Substitutions in a minibinder against a CENP-V/GFA domain-containing protein

The target, a CENP-V/GFA domain-containing protein from sordariomyceta (possibly a single domain of it): MATEQPRHDSSGSKDEAFTAVCHCGRVRVELPSKPTSLLECHCTVCYKYGALWAYFQRNDVVVTTASDTTLQAYIREDADCGLSFNRCGHCGCMMFWRGERTYAEGPYAGLEHKMGVNCRMLPKGEIEGIAKRVTKGPGN

The starting minibinder, 63 residues long: MELVHQEKIDEQEFEDRMPFYLSPKIIASESGLDPNLKHKVEVEESVENGETVYTVRLYRIPQ

Predicted complex (target, then binder):
């Protein structure tokens, strides 16, 4: 299967694909569509990142990194959670979280296919007007 | 096992917080409980008034 999420510039009537970019430009995250809502999570780690998440299926998102840069991951040490929080290894911008652990059954099945993109990395004007939800996280 | 935390949330809130329900340690830590004690999480899916509802329970496991 070839996902044909085109990497077009804005030459037509359709805007170019929404692309989240870190400050230094080295990490790019291309979204398959405009986010329909933004999630501000207030669990202790997300609150500190200040992120505005939009959720996608992992295979619908294209992550590219300049050849001289790596993504750096943080996995909470107070957790056995299979999530990684991924930042540009050069400028430090928080780009996305990603499910890392596979759960074969139950309400967590499919987590490894999910991805949360930090929409603060989109151009500021591109996220204006998108509805925002705030969640306290587990343990409210 | 001792029930030490419980919450009931709708489907939207569960999807919004889904990654956070994967770890008993995260739930304990965020709930002001000691995450280094052994815990178990259970999630029950049910239907109330035609809507999916999730009940998230955290139990402390004796050592």
């Amino acid at each position: 299967m070839a996902t044909e999420q085109p990497r077009h510039d804005s030459s037509g009537s359709k805007d170019e694909a929404f692309t989240a970019v870190c400050h230094c430009g080295r990490v790019r995250v291309e979204l398959p569509s405009k986010p329909t809502s933004l999630l501000e999570c207030h669990c202790t780690v997300c609150y500190k990142y200040g992120a505005l998440w939009a959720y996608f299926q992992r295979n619908d998102v294209v992550v590219t990194t300049a050849s001289d840069t790596t993504l750096q991951a943080y996995i909470r040490e107070d957790a056995d959670c299979g999530l990684s929080f991924n930042r540009c290894g050069h400028c430090g911008c928080m780009m996305f979280w990603r499910g890392e652990r596979t759960y074969a059954e139950g309400p967590y099945a499919g987590l490894e296919h999910k991805m949360g993109v930090n929409c603060r990395m989109l151009p500021k004007g591109e996220i204006e007007g998108i509805a925002k939800r705030v969640t306290k996280g587990p343990g409210n | 096992m001792e029930l030490v935390h419980q919450e009931k949330i709708d489907e939207q809130e569960f999807e919004d917080r889904m990654p956070f329900y994967l770890s008993p340690k995260i739930i304990a830590s965020e709930s002001g409980l000691d995450p280094n004690l052994k815990h178990k999480v259970e999630v029950e899916e049910s239907v109330e008034n035609g809507e999916t509802v999730y009940t998230v329970r955290l139990y402390r496991i004796p050592q």

The site combines strands and loops. Binder helix 1 lies against target strand residues L39, C41, Y55, W97, R133 and T135. Binder helix 2 and the loop leading into it meet the target's acidic R76–C81 loop and its C43 and T44, while binder strand 1 reaches G139 in the target's C-terminal tail.

All structures and binding effects here come from a prediction model's assessment of the interface, and none is measured. Each round makes one substitution in the template, meaning the best design so far.

Round 1. With S23K, predicted binding is essentially unchanged. In the loop between the binder's helices, serine hydrogen-bonds to target D80. Lysine trades that for contact with target C81 and hydrogen bonds to Y103 and Y108, but brings its positive charge near target R101. The gains and costs may cancel, and the starting design remains the template.

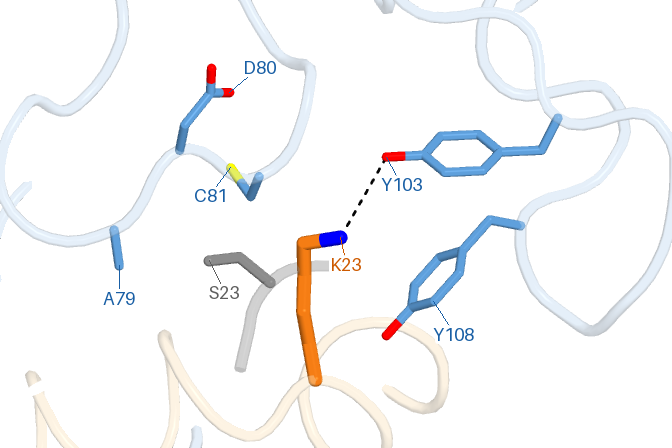
S23K beside target A79, D80, C81, Y103 and Y108, with the old side chain gray, the new one orange and target residues blue. These views use one predicted model apiece and draw its polar contacts as dashes; only those that persist from model to model count as bonds in the text.

Round 2. H5N leaves predicted binding about where it was. The histidine on binder strand 1 rests against target G139, which the smaller asparagine only grazes. That contact seems to contribute little, and the template keeps H5.

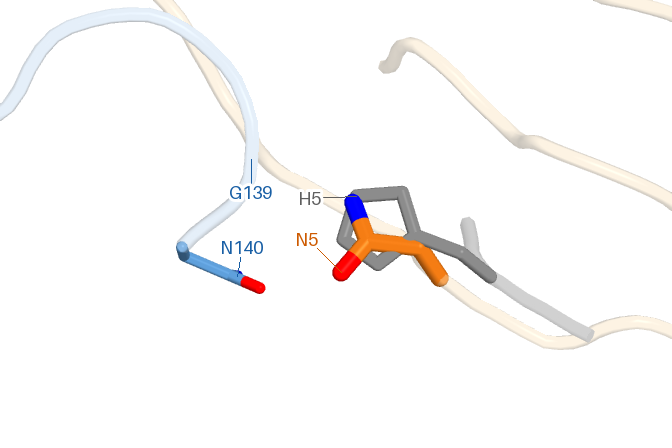
H5N near target G139 and N140.

Round 3. D16S makes no appreciable difference to predicted binding. This helix 1 aspartate touches target L39, makes a backbone hydrogen bond to Y55 and forms a salt bridge with R133. Serine simply lies against Y55. Binder D10, Q12 and E13 all pick up polar interactions with target R133, which may compensate for the missing carboxylate. The substitution is not kept.

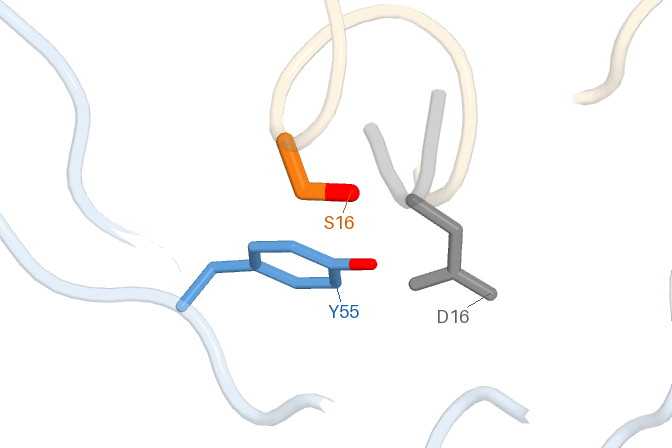
D16S beside target Y55, with the old binder overlaid on the new pose.

Round 4. For E30S, predicted binding is about the same. The glutamate on helix 2 touches target C43 and P138, hydrogen-bonds to the side chain and backbone of T44, and pairs with R76. Serine only brushes target P138 and G139, and the hydrogen bond from binder S29 to target D78 also goes. Binder P19 and S23 gain some packing, but the contacts don't really explain why so much loss is tolerated. E30 stays.

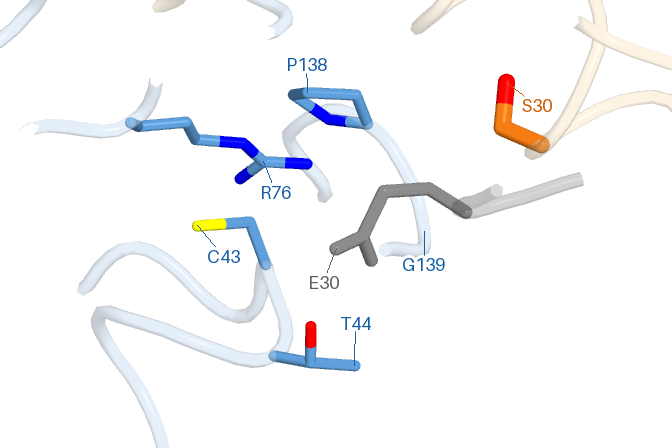
E30S with target C43, T44, R76, P138 and G139.

Round 5. S29D reduces predicted binding. Serine on helix 2 hydrogen-bonds to target D78, whereas aspartate finds no stable partner, and neighboring binder E30 loses its salt bridge to target R76. A likely reason is that a hydroxyl can donate a hydrogen bond to D78, while another carboxylate is repelled. The template keeps S29.

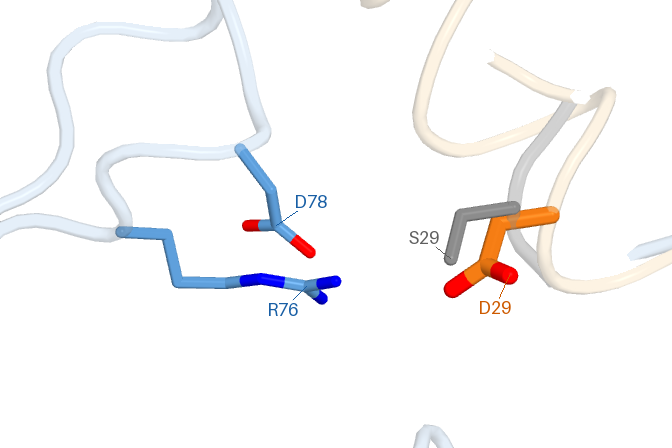
S29D next to target R76 and D78.

Round 6. After F14Y, predicted binding is effectively unchanged. Neither ring makes a lasting contact with the target from this helix 1 position, so the added hydroxyl presumably has little to do. Binder I26 and P35 gain contacts with target D78 without evident benefit, and F14 is retained.

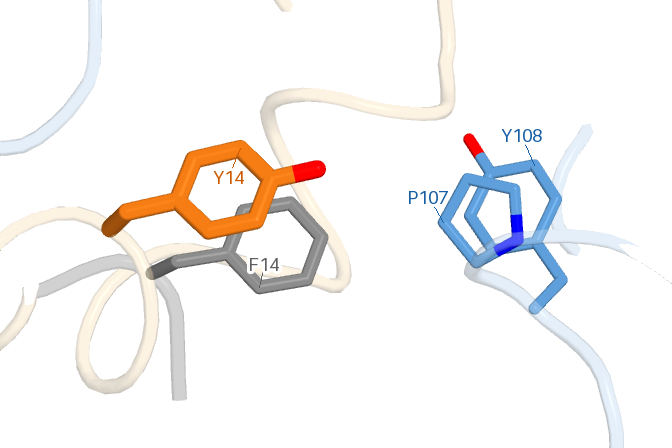
F14Y with target P107 and Y108.

Round 7. S23D improves predicted binding. The loop residue gives up its hydrogen bond to target D80 and instead lies against target Y108 and hydrogen-bonds to it. Elsewhere, binder E13 and Y21 gain hydrogen bonds to the target backbone at K136 and G137, while E13 and R17 lose earlier ones. These rearrangements apparently outweigh placing a negative charge near target D80. The S23D design becomes the template.

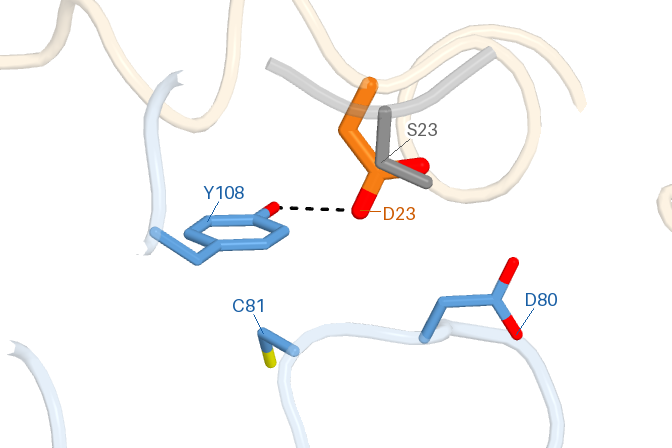
S23D with target D80, C81 and Y108, the old binder superimposed on the new pose.

Round 8. With S29M, predicted binding is sharply reduced. Methionine still touches target D78, but it cannot donate the hydrogen bond that serine does, and it puts a long nonpolar side chain against a charge. Together with S29D, this suggests that the position suits a small donor. The bond alone may not be the whole story, since it vanishes in round 4 at no clear cost. S29 stays.

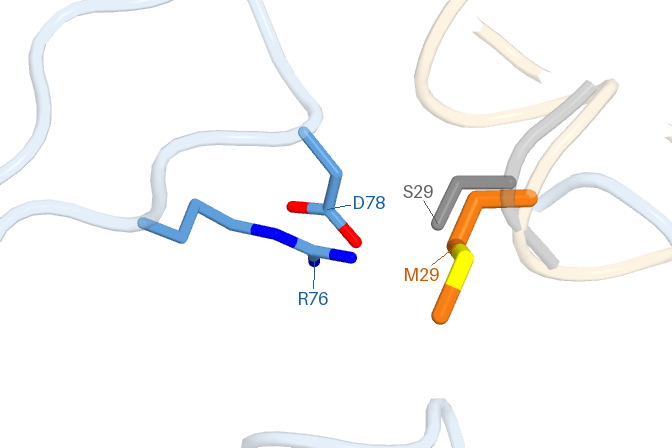
S29M beside target R76 and D78.

Round 9. E30D gives reduced predicted binding. Aspartate keeps a hydrogen bond to target T44 and the salt bridge to R76, but loses the bond to the T44 backbone and the contact with C43. Its carboxylate, on a side chain one methylene shorter, also sits close to target D78. Because serine is tolerated here in the starting design, the misplaced charge is a more plausible cause than the lost contacts alone. The substitution is dropped.

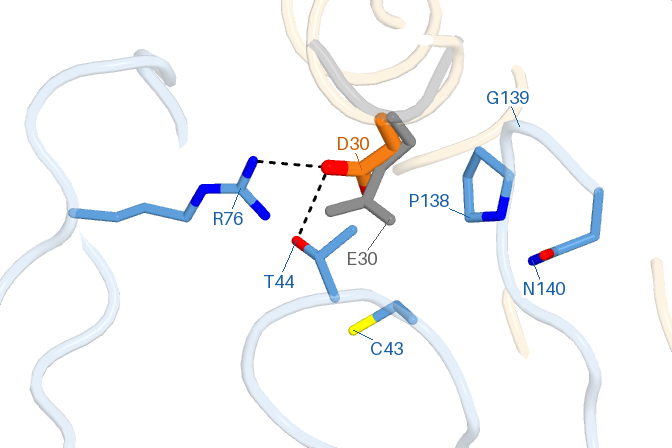
E30D among target C43, T44, R76, P138, G139 and N140.

Round 10. The charge reversal E7R reduces predicted binding. In the template, this strand 1 glutamate forms a salt bridge with target K136, touches P138 and hydrogen-bonds to the G139 backbone. Arginine bonds to the target backbone at G137 and G139 but cannot pair with a lysine, and binder D16 and R17 lose contact with target T135. The backbone bonds seem not to make up for these losses, and E7 is kept.

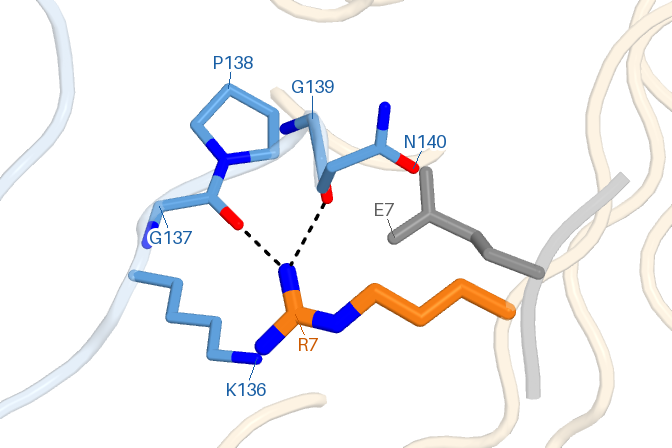
E7R along the target tail from K136 to N140.

Round 11. Under I27L, predicted binding is reduced. Both isomers rest against target P138 from helix 2, so the local contact doesn't explain the result. Farther off, binder H5 and E7 gain contact with target N140, while binder Q12 and D16 lose contact with target R133 and L39, respectively. Moving the side-chain branch may change how the binder sits. The template retains I27.

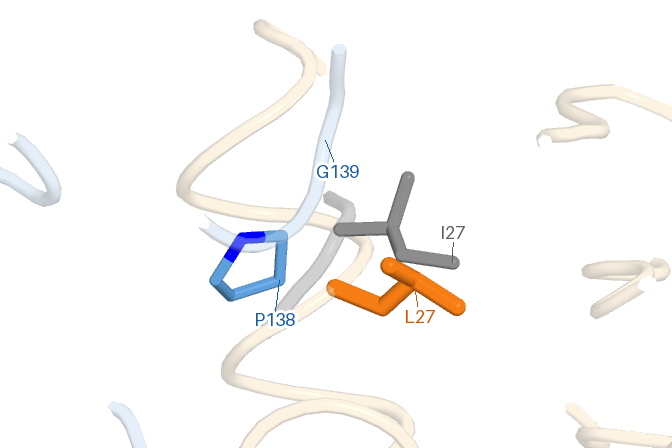
I27L beside target P138 and G139.

Round 12. R17L leaves predicted binding roughly level. The helix 1 arginine hydrogen-bonds to target Y55 and touches T135. Leucine settles against target L39 and Y55, a reasonable home for a nonpolar group, but its side chain cannot hydrogen-bond. It looks like an even trade, and it is not carried forward.

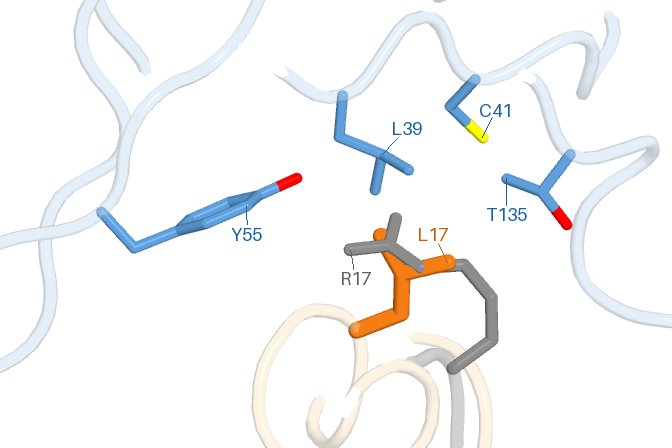
R17L with target L39, C41, Y55 and T135.

Round 13. For D23F, predicted binding is reduced. The ring lies against target C81 and Y103, but the aspartate's hydrogen bond to target Y108 is gone, as is the bond from binder Y21 to the target's G137 backbone. Removing the like-charge pairing with target D80 evidently does not compensate. Serine, lysine and aspartate all make hydrogen bonds here, so polar interactions may matter more than bulk. D23 stays.

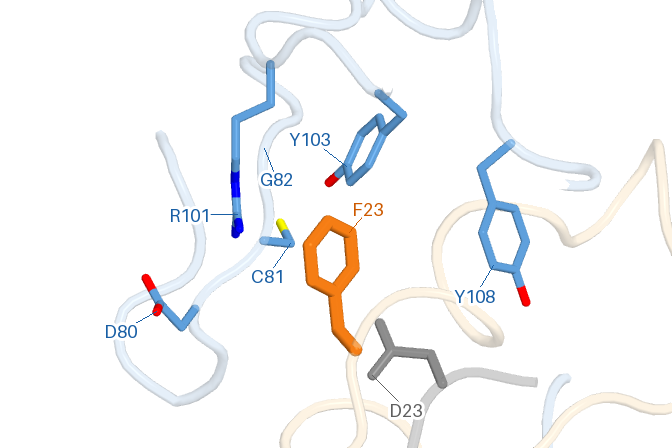
D23F among target D80, C81, G82, R101, Y103 and Y108.

Round 14. With R17Q, predicted binding is improved. Glutamine fits against target L39 and Y55, as leucine does, and hydrogen-bonds to Y55, as arginine does. Having both features is the likely advantage. Binder D10 also gains a salt bridge to target R133, but that appears with R17L too and is unlikely to explain the difference alone. The template now carries R17Q+S23D.

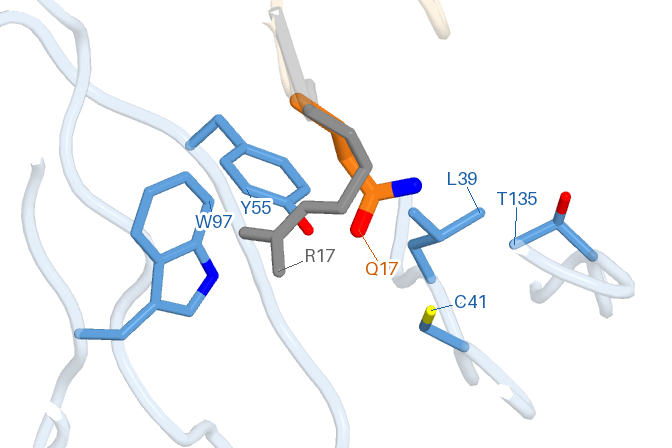
R17Q with target L39, C41, Y55, W97 and T135, the old binder overlaid on the new pose.

Round 15. P19F produces no clear change in predicted binding. Proline in helix 1 nestles against target L83, W97 and H113, whereas phenylalanine makes only glancing contact with target C81, Y108 and K114. Binder I26 gains a backbone hydrogen bond with target D78, though it is unclear whether that offsets the lost packing. P19 remains in the template.

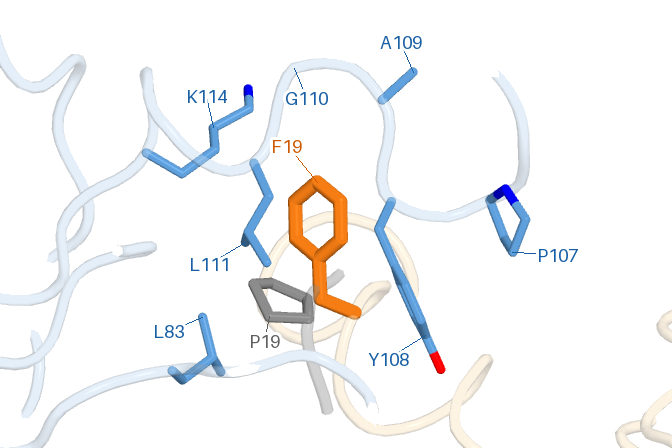
P19F with target L83, P107, Y108, A109, G110, L111 and K114.

Round 16. E30W greatly reduces predicted binding. Tryptophan spreads over target C43, T44, V45, R76 and P138, yet loses the hydrogen bonds to T44 and the salt bridge to R76. Binder Y21, K25 and I26 each lose some packing too. Since serine gives up the same polar bonds without a clear penalty in round 4, the trouble probably lies in crowding a polar spot with a large ring. E30 is kept.

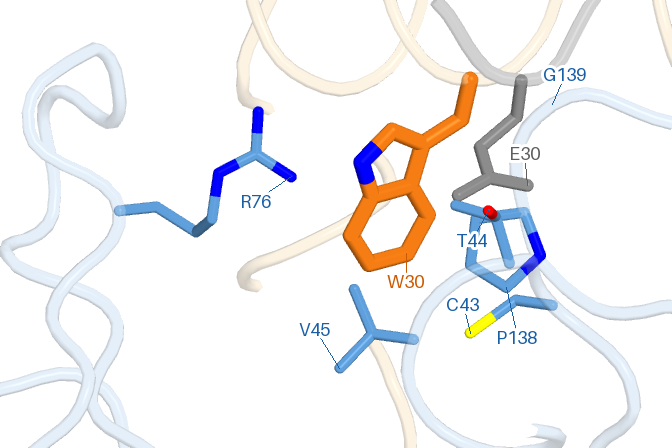
E30W against target C43, T44, V45, R76, P138 and G139.

Round 17. After Q12M, predicted binding is more or less unchanged. Glutamine in helix 1 hydrogen-bonds to target S37 and R133, and methionine scarcely reaches either. Those bonds seem dispensable, perhaps because R133 has another partner in binder D10. The template keeps Q12.

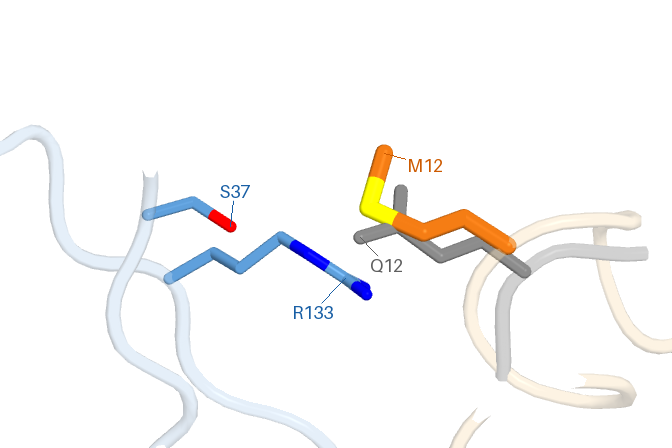
Q12M near target S37 and R133.

Round 18. I26A gives improved predicted binding. Isoleucine on helix 2 contacts target R76, A79 and P138. Alanine keeps only A79 of these, and its backbone hydrogen-bonds to the backbone of target D78. Binder Q17, P19 and I27 also gain contact with target W97, G99 and P138, respectively. The same backbone bond appears without benefit in rounds 6, 15 and 17, so a better overall fit around the smaller side chain is the more plausible explanation. I26A joins the template.

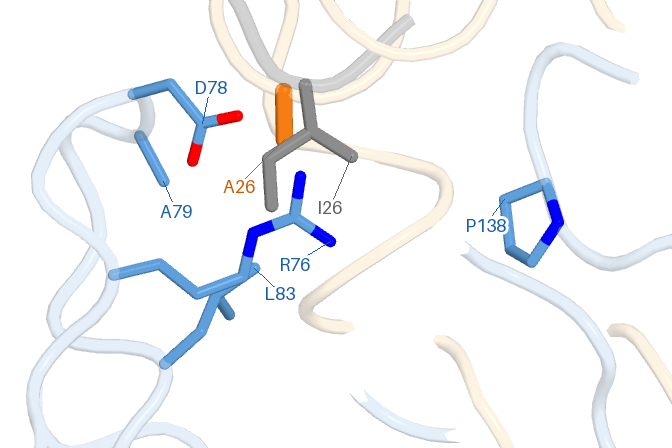
I26A with target R76, D78, A79, L83 and P138.

The best design overall is R17Q+S23D+I26A, with predicted binding greatly improved over the start and a confidently modelled interface. Its sequence: MELVHQEKIDEQEFEDQMPFYLDPKAIASESGLDPNLKHKVEVEESVENGETVYTVRLYRIPQ

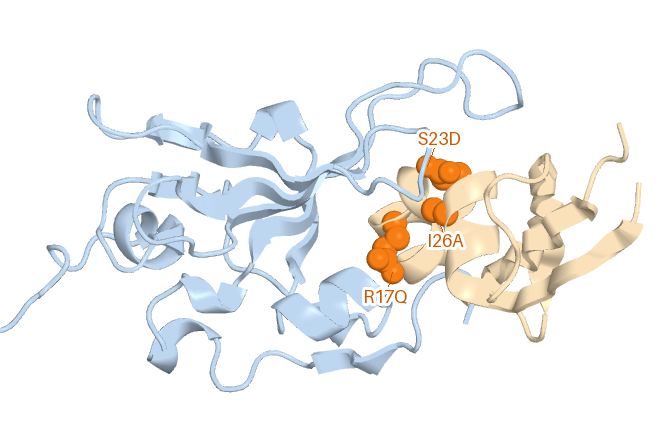
The final complex, with the target pale blue, the binder pale orange and the side chains of R17Q+S23D+I26A as orange spheres.

So what does this target want? On its strands, the predictions favor a side chain at binder position 17 that can both pack and hydrogen-bond: glutamine touches target L39, Y55 and W97 and bonds to Y55. At binder position 23 they favor aspartate. In the final model it bonds to the backbone of target D80 and C81 instead of to Y108, so its exact partner depends on context. Against the target's D78 and A79 they favor small residues, with alanine at binder position 26 and a serine hydroxyl at 29.

The models also support keeping glutamate at binder position 30, which reaches target T44 and R76, although serine is tolerated in the starting design. Along the target's tail, they prefer binder E7 to arginine and I27 to leucine. Binder M18, F20, Y21 and L22 supply nonpolar contact but are untested, while positions 5, 12, 14, 16 and 19 each tolerate the one alternative tried.

The predictions disfavor a carboxylate close to target D78, as with aspartate at binder position 29 or 30, and bulky nonpolar side chains at 23, 29 or 30. Around this acidic loop, they favor a close fit and well-placed hydrogen bonds over extra hydrophobic surface.